The target is a glutaredoxin domain-containing protein: MTEITSITDWKKNIMDSNFLLLITKESCEDCREVERYLENHDYRIDEYDIKKINLDNLESKKLIESMEWIKIEVDYVPFWSLIIDSIRVKSIKGNIELVKEIL

The starting antibody Fv, numbered sequentially along each chain (H: heavy, L: light, target residues unprefixed), is: VH: QVQLVQSGAEVKKPGASVKVSCKASGYTFKFFAMHWVRQAPGQGLEWMGQIDPLIGKTKYAPRLQDRVTMTRDTSTSTVYMELSSLRSEDTAVYYCARSKHRFLDYWGQGTTVTVSS VL: DVVMTQSPLSLPVTLGQPASISCKSSQSLLDKKGKNYLNWFQQRPGQSPRRLIYEASKRASGVPDRFSGSGSGTDFTLKISRVEAEDVGVYYCMQSLHLPPTFGQGTRLEIK

A model of the two together, with the target as the first chain:
């Protein structure tokens, strides 16, 4: 599973692909459960690759600060967003069982 | 230790349906896709389809798409494969197999389905 | 569908001698990340298939190191460095990159 840690990587990923964005924290047990599921799967749910932002990764600090919508919308992890044509089209909060609701 | 235990042998007439079960144990059921593969007597292996037990999504072989249905029951850690409008050429051993990253790693013991008039 | 072609289909081998099985795919099995979606299975007489090799070259847990897989893209090989009596059975390759996943015809290994 690809982790996005820089603004340059973010811009490249949203320009080059449609994907499911997964936002996590280190101290999140539901996030660890999601990662165990994805380790046993192809890091794709349906037709979408999954790409991660870890809110506790210090390398991602500038990226996270540049994404003001994270402060406003992400009050629960795991947090999922479907990215289509560089746009966040749908989002949901919760464990991986709920992701089907945004596909 | 991972185990996949399938339901017993079935004898069916042409035109009937068969439903085979595969009960999983020894791992977290919802985290691994389950596939069905069949083997006609003296023949090779044919992939029938798969189900993701967590979200219930299925993919089927195009040759069988109109006749096969796969379901799961997460409370009993069991997947089911149902094949309808049976023909004599559906006589085979039917296997469930777990996958990890699209690679099949554990197989059930097989279920013999015999279709005869 | 992706056609998987195995050769030989019948492989009589003397105990202790090497064996080699070819598997060719009609389409590349290499993804963007360099992973080959090629599996090898062993089916002993009267048994379910068992995984030998995944990702073209990685041995499954509990598989003896006399088994090795190699190749990339469209051409793959399973080798047994020294055939033992318990190696008798049918060997299948399977591609799992393209839908539907497809198997080779099988190679029957026998002791002569």
């Amino acid at each position: 599973m690809t982790e996005i840690t820089s603004i340059t990587d973010w811009k490249k990923n949203i320009m080059d692909s449609n994907f499911l964005l997964l936002i996590t924290k280190e101290s999140c047990e539901d996030c660890r459960e999601v990662e165990r599921y994805l380790e046993n799967h192809d890091y794709r749910i349906d037709e979408y690759d999954i790409k991660k932002i870890n809110l506790d990764n210090l390398e991602s600090k500038k990226l996270i600060e540049s994404m003001e919508w994270i402060k406003i919308e992400v009050d629960y992890v795991p947090f999922w967003s479907l990215i289509i044509d560089s746009i966040r089209v749908k989002s949901i909060k919760g464990n991986i069982e709920l992701v089907k609701e945004i596909l | 230790q991972v185990q996949l235990v399938q339901s017993g042998a079935e004898v069916k007439k042409p035109g009937a349906s068969v439903k085979v079960s595969c009960k999983a144990s020894g791992y977290t059921f919802k985290f691994f896709a389950m596939h069905w593969v069949r083997q006609a007597p003296g023949q090779g292996l044919e992939w029938m389809g798969q189900i993701d037990p967590l979200i219930g999504k299925t993919k089927y072989a195009p040759r069988l798409q109109d006749r096969v249905t796969m379901t799961r029951d997460t409370s009993t850690s069991t997947v089911y494969m149902e094949l309808s409008s049976l023909r004599s050429e559906d006589t085979a051993v039917y296997y469930c197999a777990r996958s990890k990253h699209r690679f099949l790693d554990y197989w059930g013991q097989g279920t013999t389905v015999t279709v005869s008039s | 569908d992706v056609v998987m072609t195995q050769s030989p289909l019948s492989l009589p081998v003397t105990l202790g001698q090497p064996a080699s099985i070819s598997c060719k795919s009609s389409q590349s099995l290499l993804d963007k990340k360099g992973k080959n979606y090629l599996n090898w299975f062993q089916q002993r007489p009267g048994q379910s298939p068992r995984r030998l090799i995944y990702e073209a070259s990685k041995r499954a847990s509990g598989v003896p190191d006399r088994f090795s897989g190699s190749g990339s893209g469209t051409d793959f090989t399973l080798k047994i460095s020294r055939v033992e009596a318990e190696d008798v059975g049918v060997y299948y390759c399977m591609q799992s990159l393209h839908l539907p996943p497809t198997f080779g015809q099988g190679t029957r290994l026998e002791i002569k």

All structures and changes in binding described here are computed predictions, unconfirmed by measurement.

## Step 1: H:52 and H:101

What happens when H:D52->N and H:H101->L are made together?

Computed binding goes down, and the starting design remains the current lead. There, H:D52 hydrogen-bonds to target Y37, while H:H101 lies against E39 and bonds to the backbones of E39 and N40. The variant cannot be placed reliably, so neither replacement can be blamed individually.

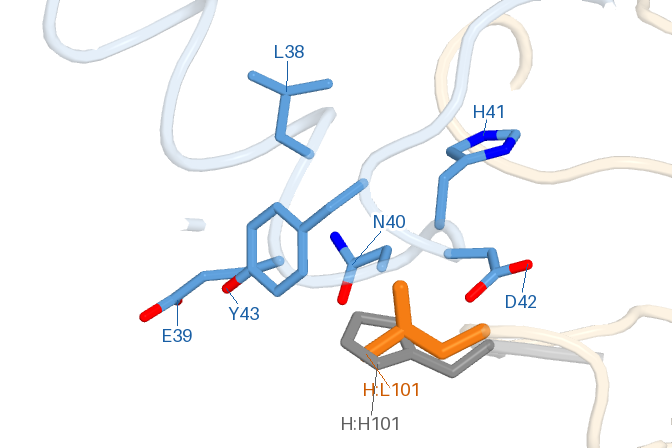
H:H101->L is overlaid on the earlier pose near target L38 through Y43, with the old side chain gray, the new one orange and the target blue. Here and below, any dashes link polar atoms that lie close in one sampled model; the text follows the consensus of the predictions, so the two can differ.

## Step 2: H:52

How does H:D52->R fare alone?

It ranks worse and is dropped. No dependable pose emerges, but a long, positive arginine probably cannot reproduce the short aspartate's hydrogen bond to target Y37.

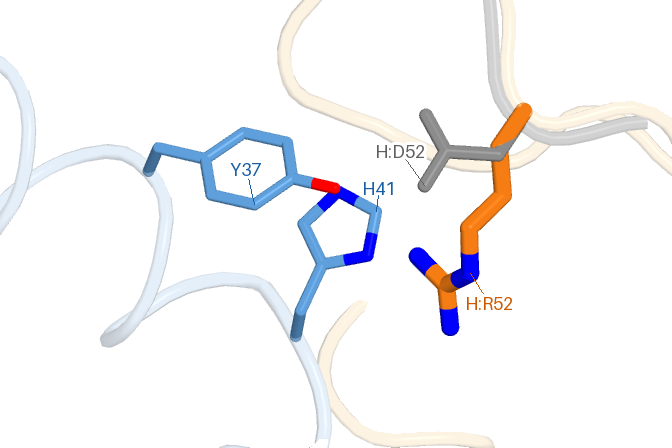
H:D52->R is overlaid on the earlier pose beside target Y37 and H41.

## Step 3: H:31 and H:52

What about pairing H:F31->T with H:D52->L?

The pair is predicted to impair binding and is set aside. In the current lead, H:F31 rests against target E33 and Y37. Threonine offers less packing surface, and leucine's side chain cannot hydrogen-bond to Y37. Either may matter, as the variant's placement is uncertain.

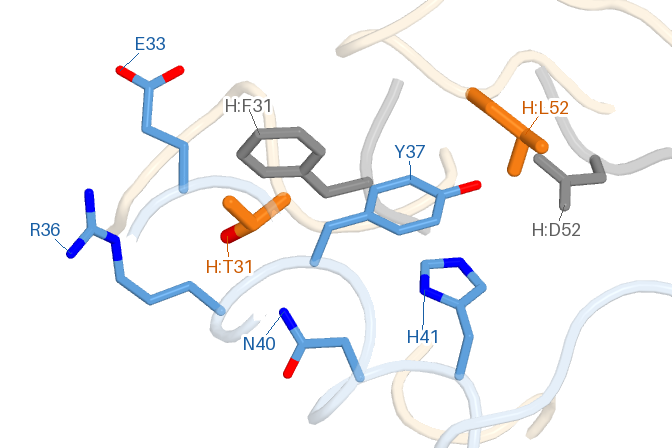
H:F31->T and H:D52->L appear with target E33, R36, Y37, N40 and H41.

## Step 4: H:102

What does H:R102->G do?

Computed binding goes up, making this the current lead. The arginine forms a salt bridge with target D42 but sits near the positive R44. Glycine bonds to D42 through its backbone and plausibly relieves that repulsion.

The pose also shifts. H:H35 and H:Q50 gain hydrogen bonds to D42 and R44 respectively, and H:K59 pairs with E47, while H:L54 leaves E97 and H:K100 leaves N40. The benefit may partly reflect this rearrangement.

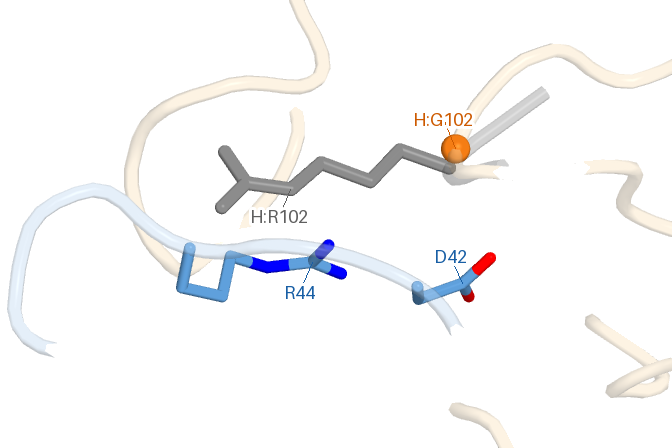
H:R102->G is shown beside target D42 and R44.

## Step 5: L:97

How does the design respond to L:L97->D?

It ranks far worse, so leucine stays. L:L97 nestles against target Y43 and I45 and shares a backbone hydrogen bond with I45. The variant has no trustworthy pose, but burying a charge against these largely nonpolar side chains is likely costly.

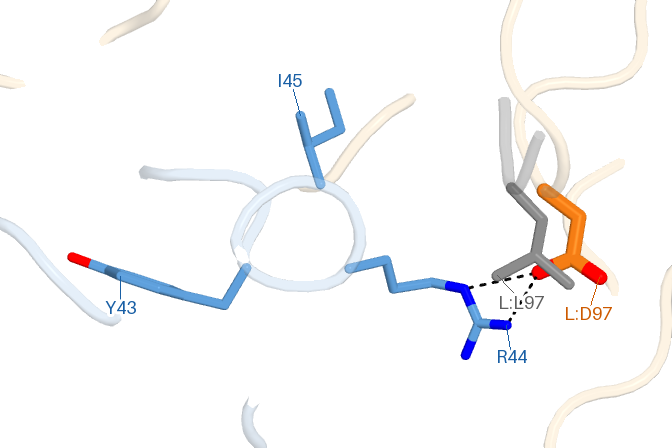
L:L97->D appears with target Y43, R44 and I45.

## Step 6: H:101 and L:101

What follows from combining H:H101->R and L:P101->D?

They are predicted to improve binding, and both enter the current lead. H:R101 keeps the histidine's backbone bond with target N40, trades a bond to the H41 backbone for one to the E39 backbone, and lies along E39 and N40.

Where proline only grazes target R44, L:D101 forms a salt bridge, and L:S96 and L:L99 also gain contact with R44. Pairing that charge is a plausible benefit, though this step cannot divide the credit between the replacements.

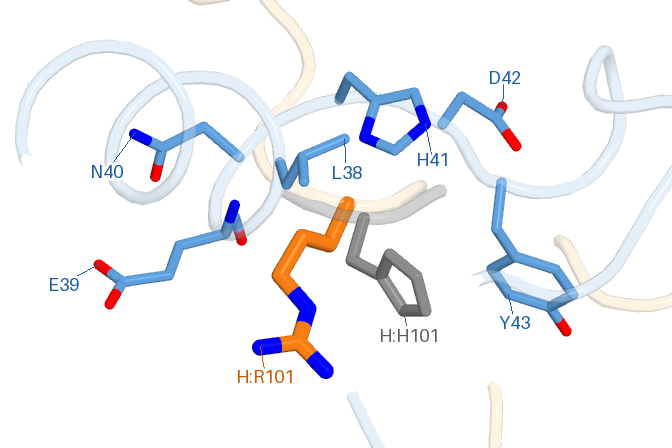
H:H101->R is shown along target residues L38 through Y43.

## Step 7: L:101

Where does L:D101->W leave the design?

Computed binding falls sharply, and aspartate is retained. Tryptophan loses the salt bridge to target R44 and merely brushes D42. The contacts of L:S96 and L:L99 with R44 disappear too, as does a hydrogen bond from H:Q50 to D42. This suggests that the small acid helps organize the surrounding interface.

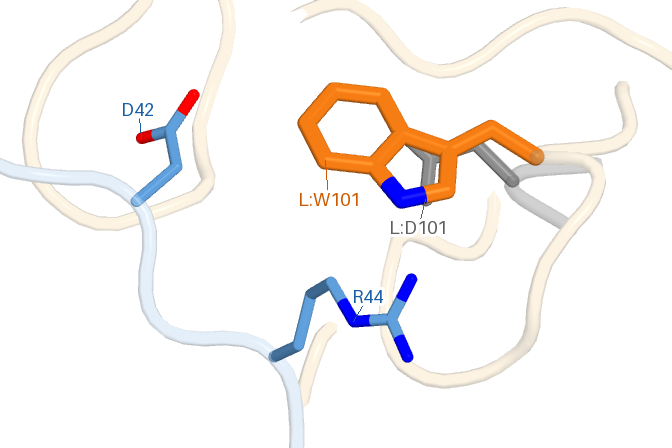
L:D101->W is drawn with target D42 and R44.

## Step 8: H:52

What is the effect of H:D52->G?

The variant ranks far worse and is discarded. In the current lead, H:D52 both hydrogen-bonds to target Y37 and fits against Y37 and I45. Glycine has no side chain for either job and may loosen the loop, though there is no reliable pose to check.

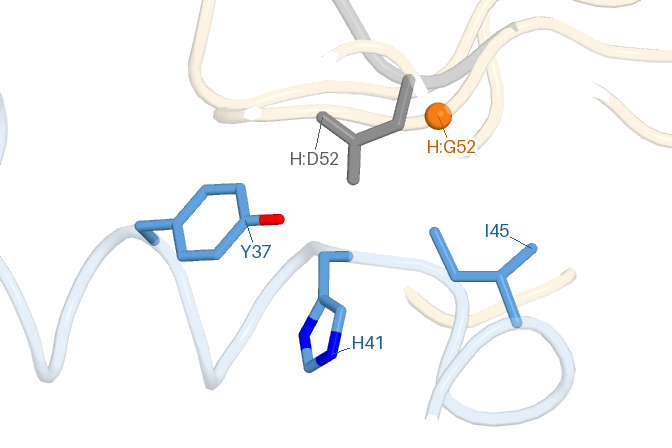
H:D52->G is superimposed on the earlier pose near target Y37, H41 and I45.

## Step 9: H:30

How does H:K30->V compare?

Computed binding is about unchanged, and the current lead keeps lysine. Valine gives up a salt bridge with target E97 and scarcely reaches Y37. That bridge apparently adds little, as is common when water competes for charged groups.

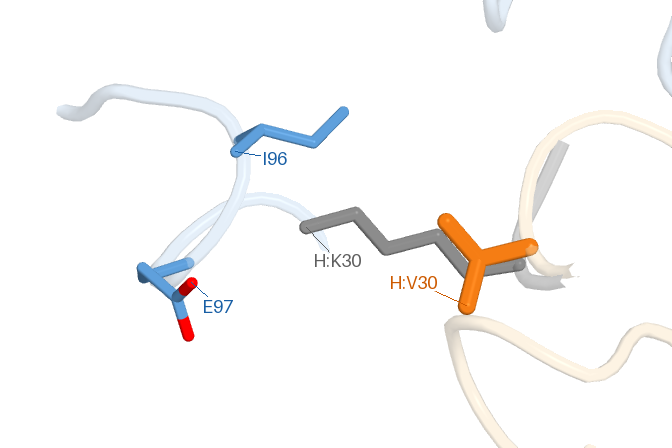
H:K30->V appears near target I96 and E97.

## Step 10: H:57

What comes of H:K57->W?

It is predicted to impair binding and is not kept. Lysine hydrogen-bonds to the backbone of target L103, whereas tryptophan leans on I45. The new packing seems not to repay the loss of a flexible, charged hydrogen-bond donor.

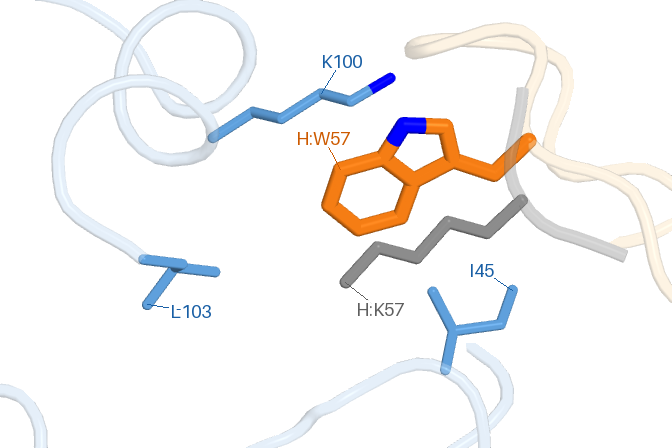
H:K57->W is shown with target I45, K100 and L103.

## Step 11: H:52

What does H:D52->L do by itself?

Computed binding drops steeply, so aspartate stays. Leucine could in principle pack against target Y37 and I45, but it lacks the hydrogen-bonding group, and no convincing pose results. Alongside the arginine and glycine variants, this suggests that both size and polarity matter here.

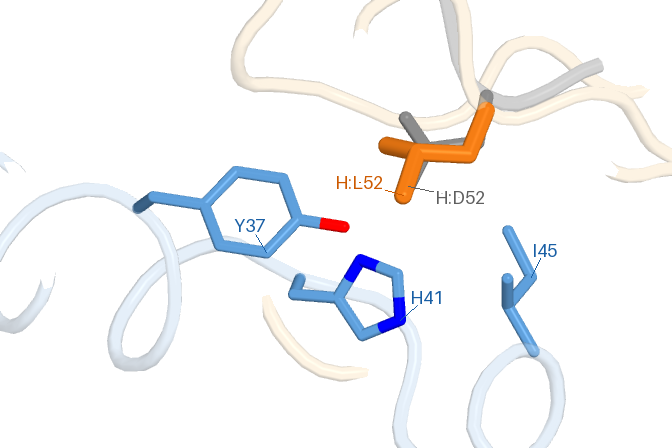
H:D52->L is drawn beside target Y37, H41 and I45.

## Step 12: H:31

How does H:F31->Y rank?

It comes out about level, and phenylalanine is retained. Tyrosine still lies against target R36 and Y37, though no longer E33. An aromatic ring appears sufficient, with no evident gain from the hydroxyl.

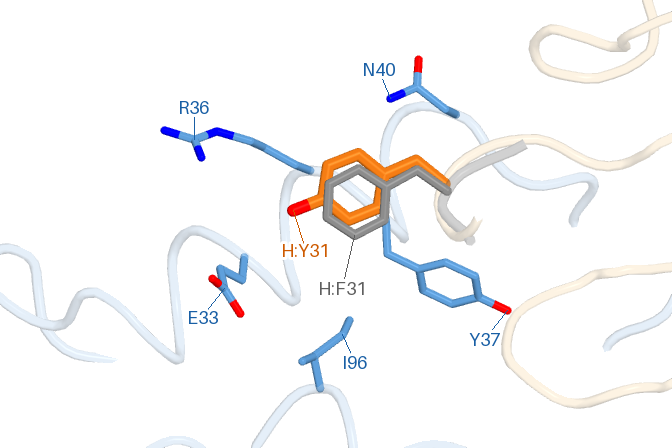
H:F31->Y appears among target E33, R36, Y37, N40 and I96.

## Step 13: H:102

What happens with H:G102->R in the current lead?

Computed binding goes down, so glycine remains. Glycine now only skims target D42, while arginine presses against D42 and R44 and bonds to the Y43 backbone. H:D52 also gains a bond to H41. However, the arginine again brings positive charge near R44, which probably outweighs the added contacts.

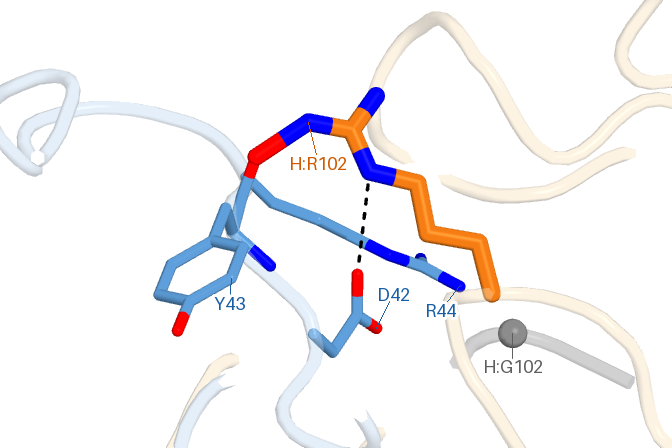
H:G102->R is shown with target D42, Y43 and R44.

## Step 14: H:57 and L:96

How do H:K57->Y and L:S96->E fare together?

They rank far worse, and neither is adopted. In the current lead, H:K57 bonds to the target L103 backbone, and the L:S96 backbone bonds to R44. An aromatic at H:57 may be unfavorable, as in step 10, but with paired replacements and no credible pose the cause is unresolved.

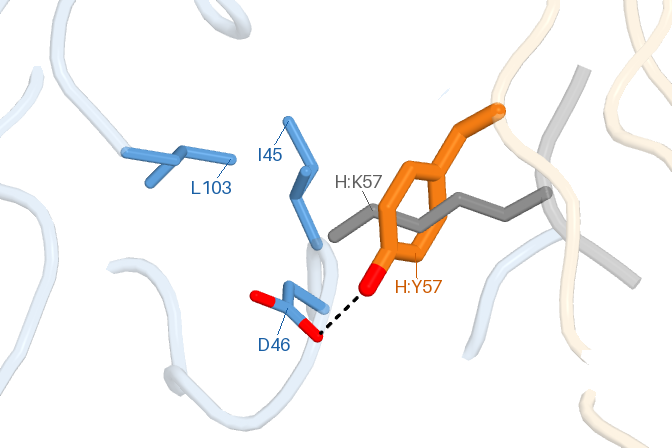
H:K57->Y is drawn near target I45, D46 and L103.

## Step 15: L:96

And what of L:S96->H?

Predicted binding holds roughly steady, and serine stays. Both residues hydrogen-bond to target R44 through their backbone, which likely explains why this side-chain exchange is tolerated.

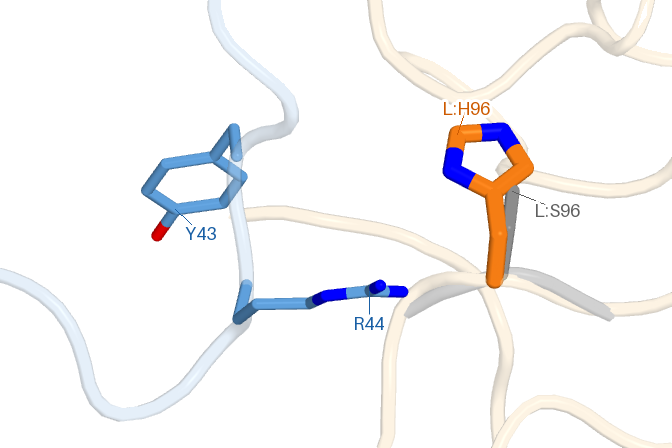
L:S96->H appears with target Y43 and R44, the old binder overlaid on the new pose.

## Step 16: H:99

What results from H:S99->M?

The variant ranks about the same, leaving the current lead in place. Serine has marginal contact with target N40, and methionine equally little with D42 and R44. Elsewhere, H:D52 gains a bond to H41, and H:R101 exchanges its bonds to the E39 and N40 backbones for a salt bridge with E39. These changes may cancel out.

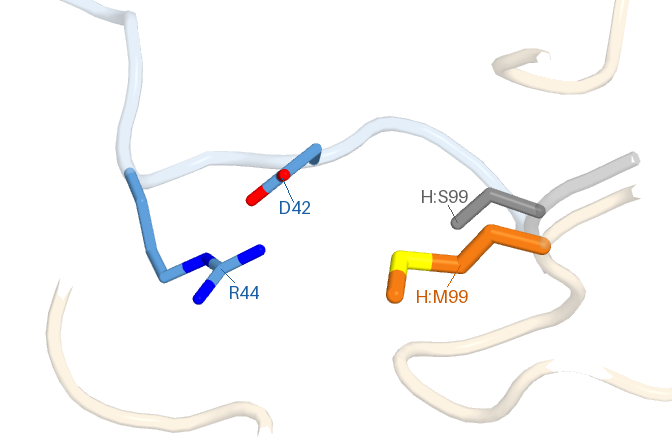
H:S99->M is shown near target D42 and R44.

## Step 17: L:98

How does L:H98->E affect the design?

It is predicted to improve binding and joins the current lead. Direct contacts do not explain this, since both residues hardly reach target R44. Glutamate may attract that arginine from a distance, or small adjustments may help: H:F31 gains a backbone bond with H41 and H:Q50 settles against D42, while H:R101 loses its bond to the E39 backbone.

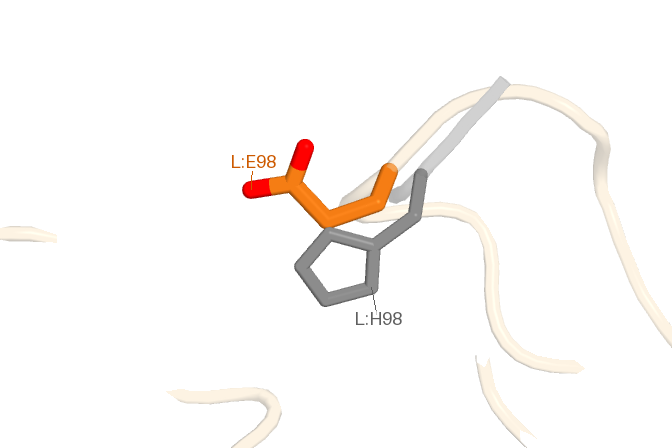
L:H98->E is shown with no target residue close enough to draw.

## The resulting design

Which design ranks best overall?

The step 17 design does, carrying H:H101->R, H:R102->G, L:H98->E and L:P101->D. Its computed binding is far better than that of the start, and its interface is predicted with moderate confidence.

Its sequence is: VH: QVQLVQSGAEVKKPGASVKVSCKASGYTFKFFAMHWVRQAPGQGLEWMGQIDPLIGKTKYAPRLQDRVTMTRDTSTSTVYMELSSLRSEDTAVYYCARSKRGFLDYWGQGTTVTVSS VL: DVVMTQSPLSLPVTLGQPASISCKSSQSLLDKKGKNYLNWFQQRPGQSPRRLIYEASKRASGVPDRFSGSGSGTDFTLKISRVEAEDVGVYYCMQSLELPDTFGQGTRLEIK

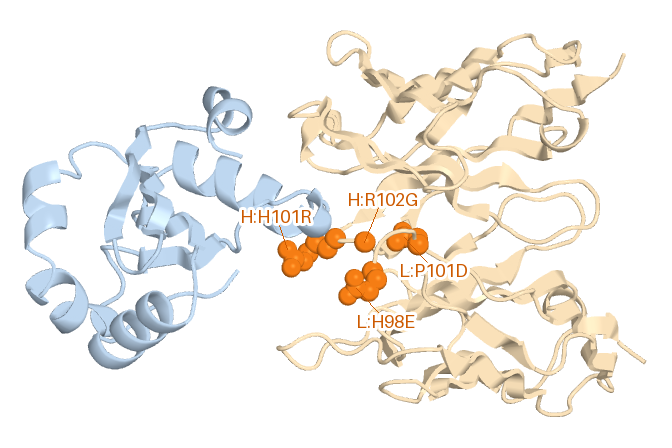
The whole final complex shows the target in pale blue, the binder in pale orange and the side chains that differ from the start as orange spheres.

## The target's preferences

What does this target want from a binder?

Around target Y37, the predictions favor an aromatic ring at H:31 and a short, hydrogen-bonding aspartate at H:52. Beside them, H:L54 and H:I55 cover a largely nonpolar surface including I45, I96 and V99, although neither is varied here. Lysine is preferred to tryptophan at H:57.

Around target R44, they favor acidic partners, with a salt-bridging aspartate at L:101 and a nearby glutamate at L:98, along with glycine over arginine at H:102. Arginine at H:101 fits along target L38 to N40, but its separate contribution is untested. H:30, H:99 and L:96 each tolerate the replacement tried alone.

The predictions argue against replacing H:D52, restoring the positive charge at H:102, or putting a bulky ring at L:101. Acid is not welcome everywhere near R44, either: at L:97, leucine is strongly favored over aspartate.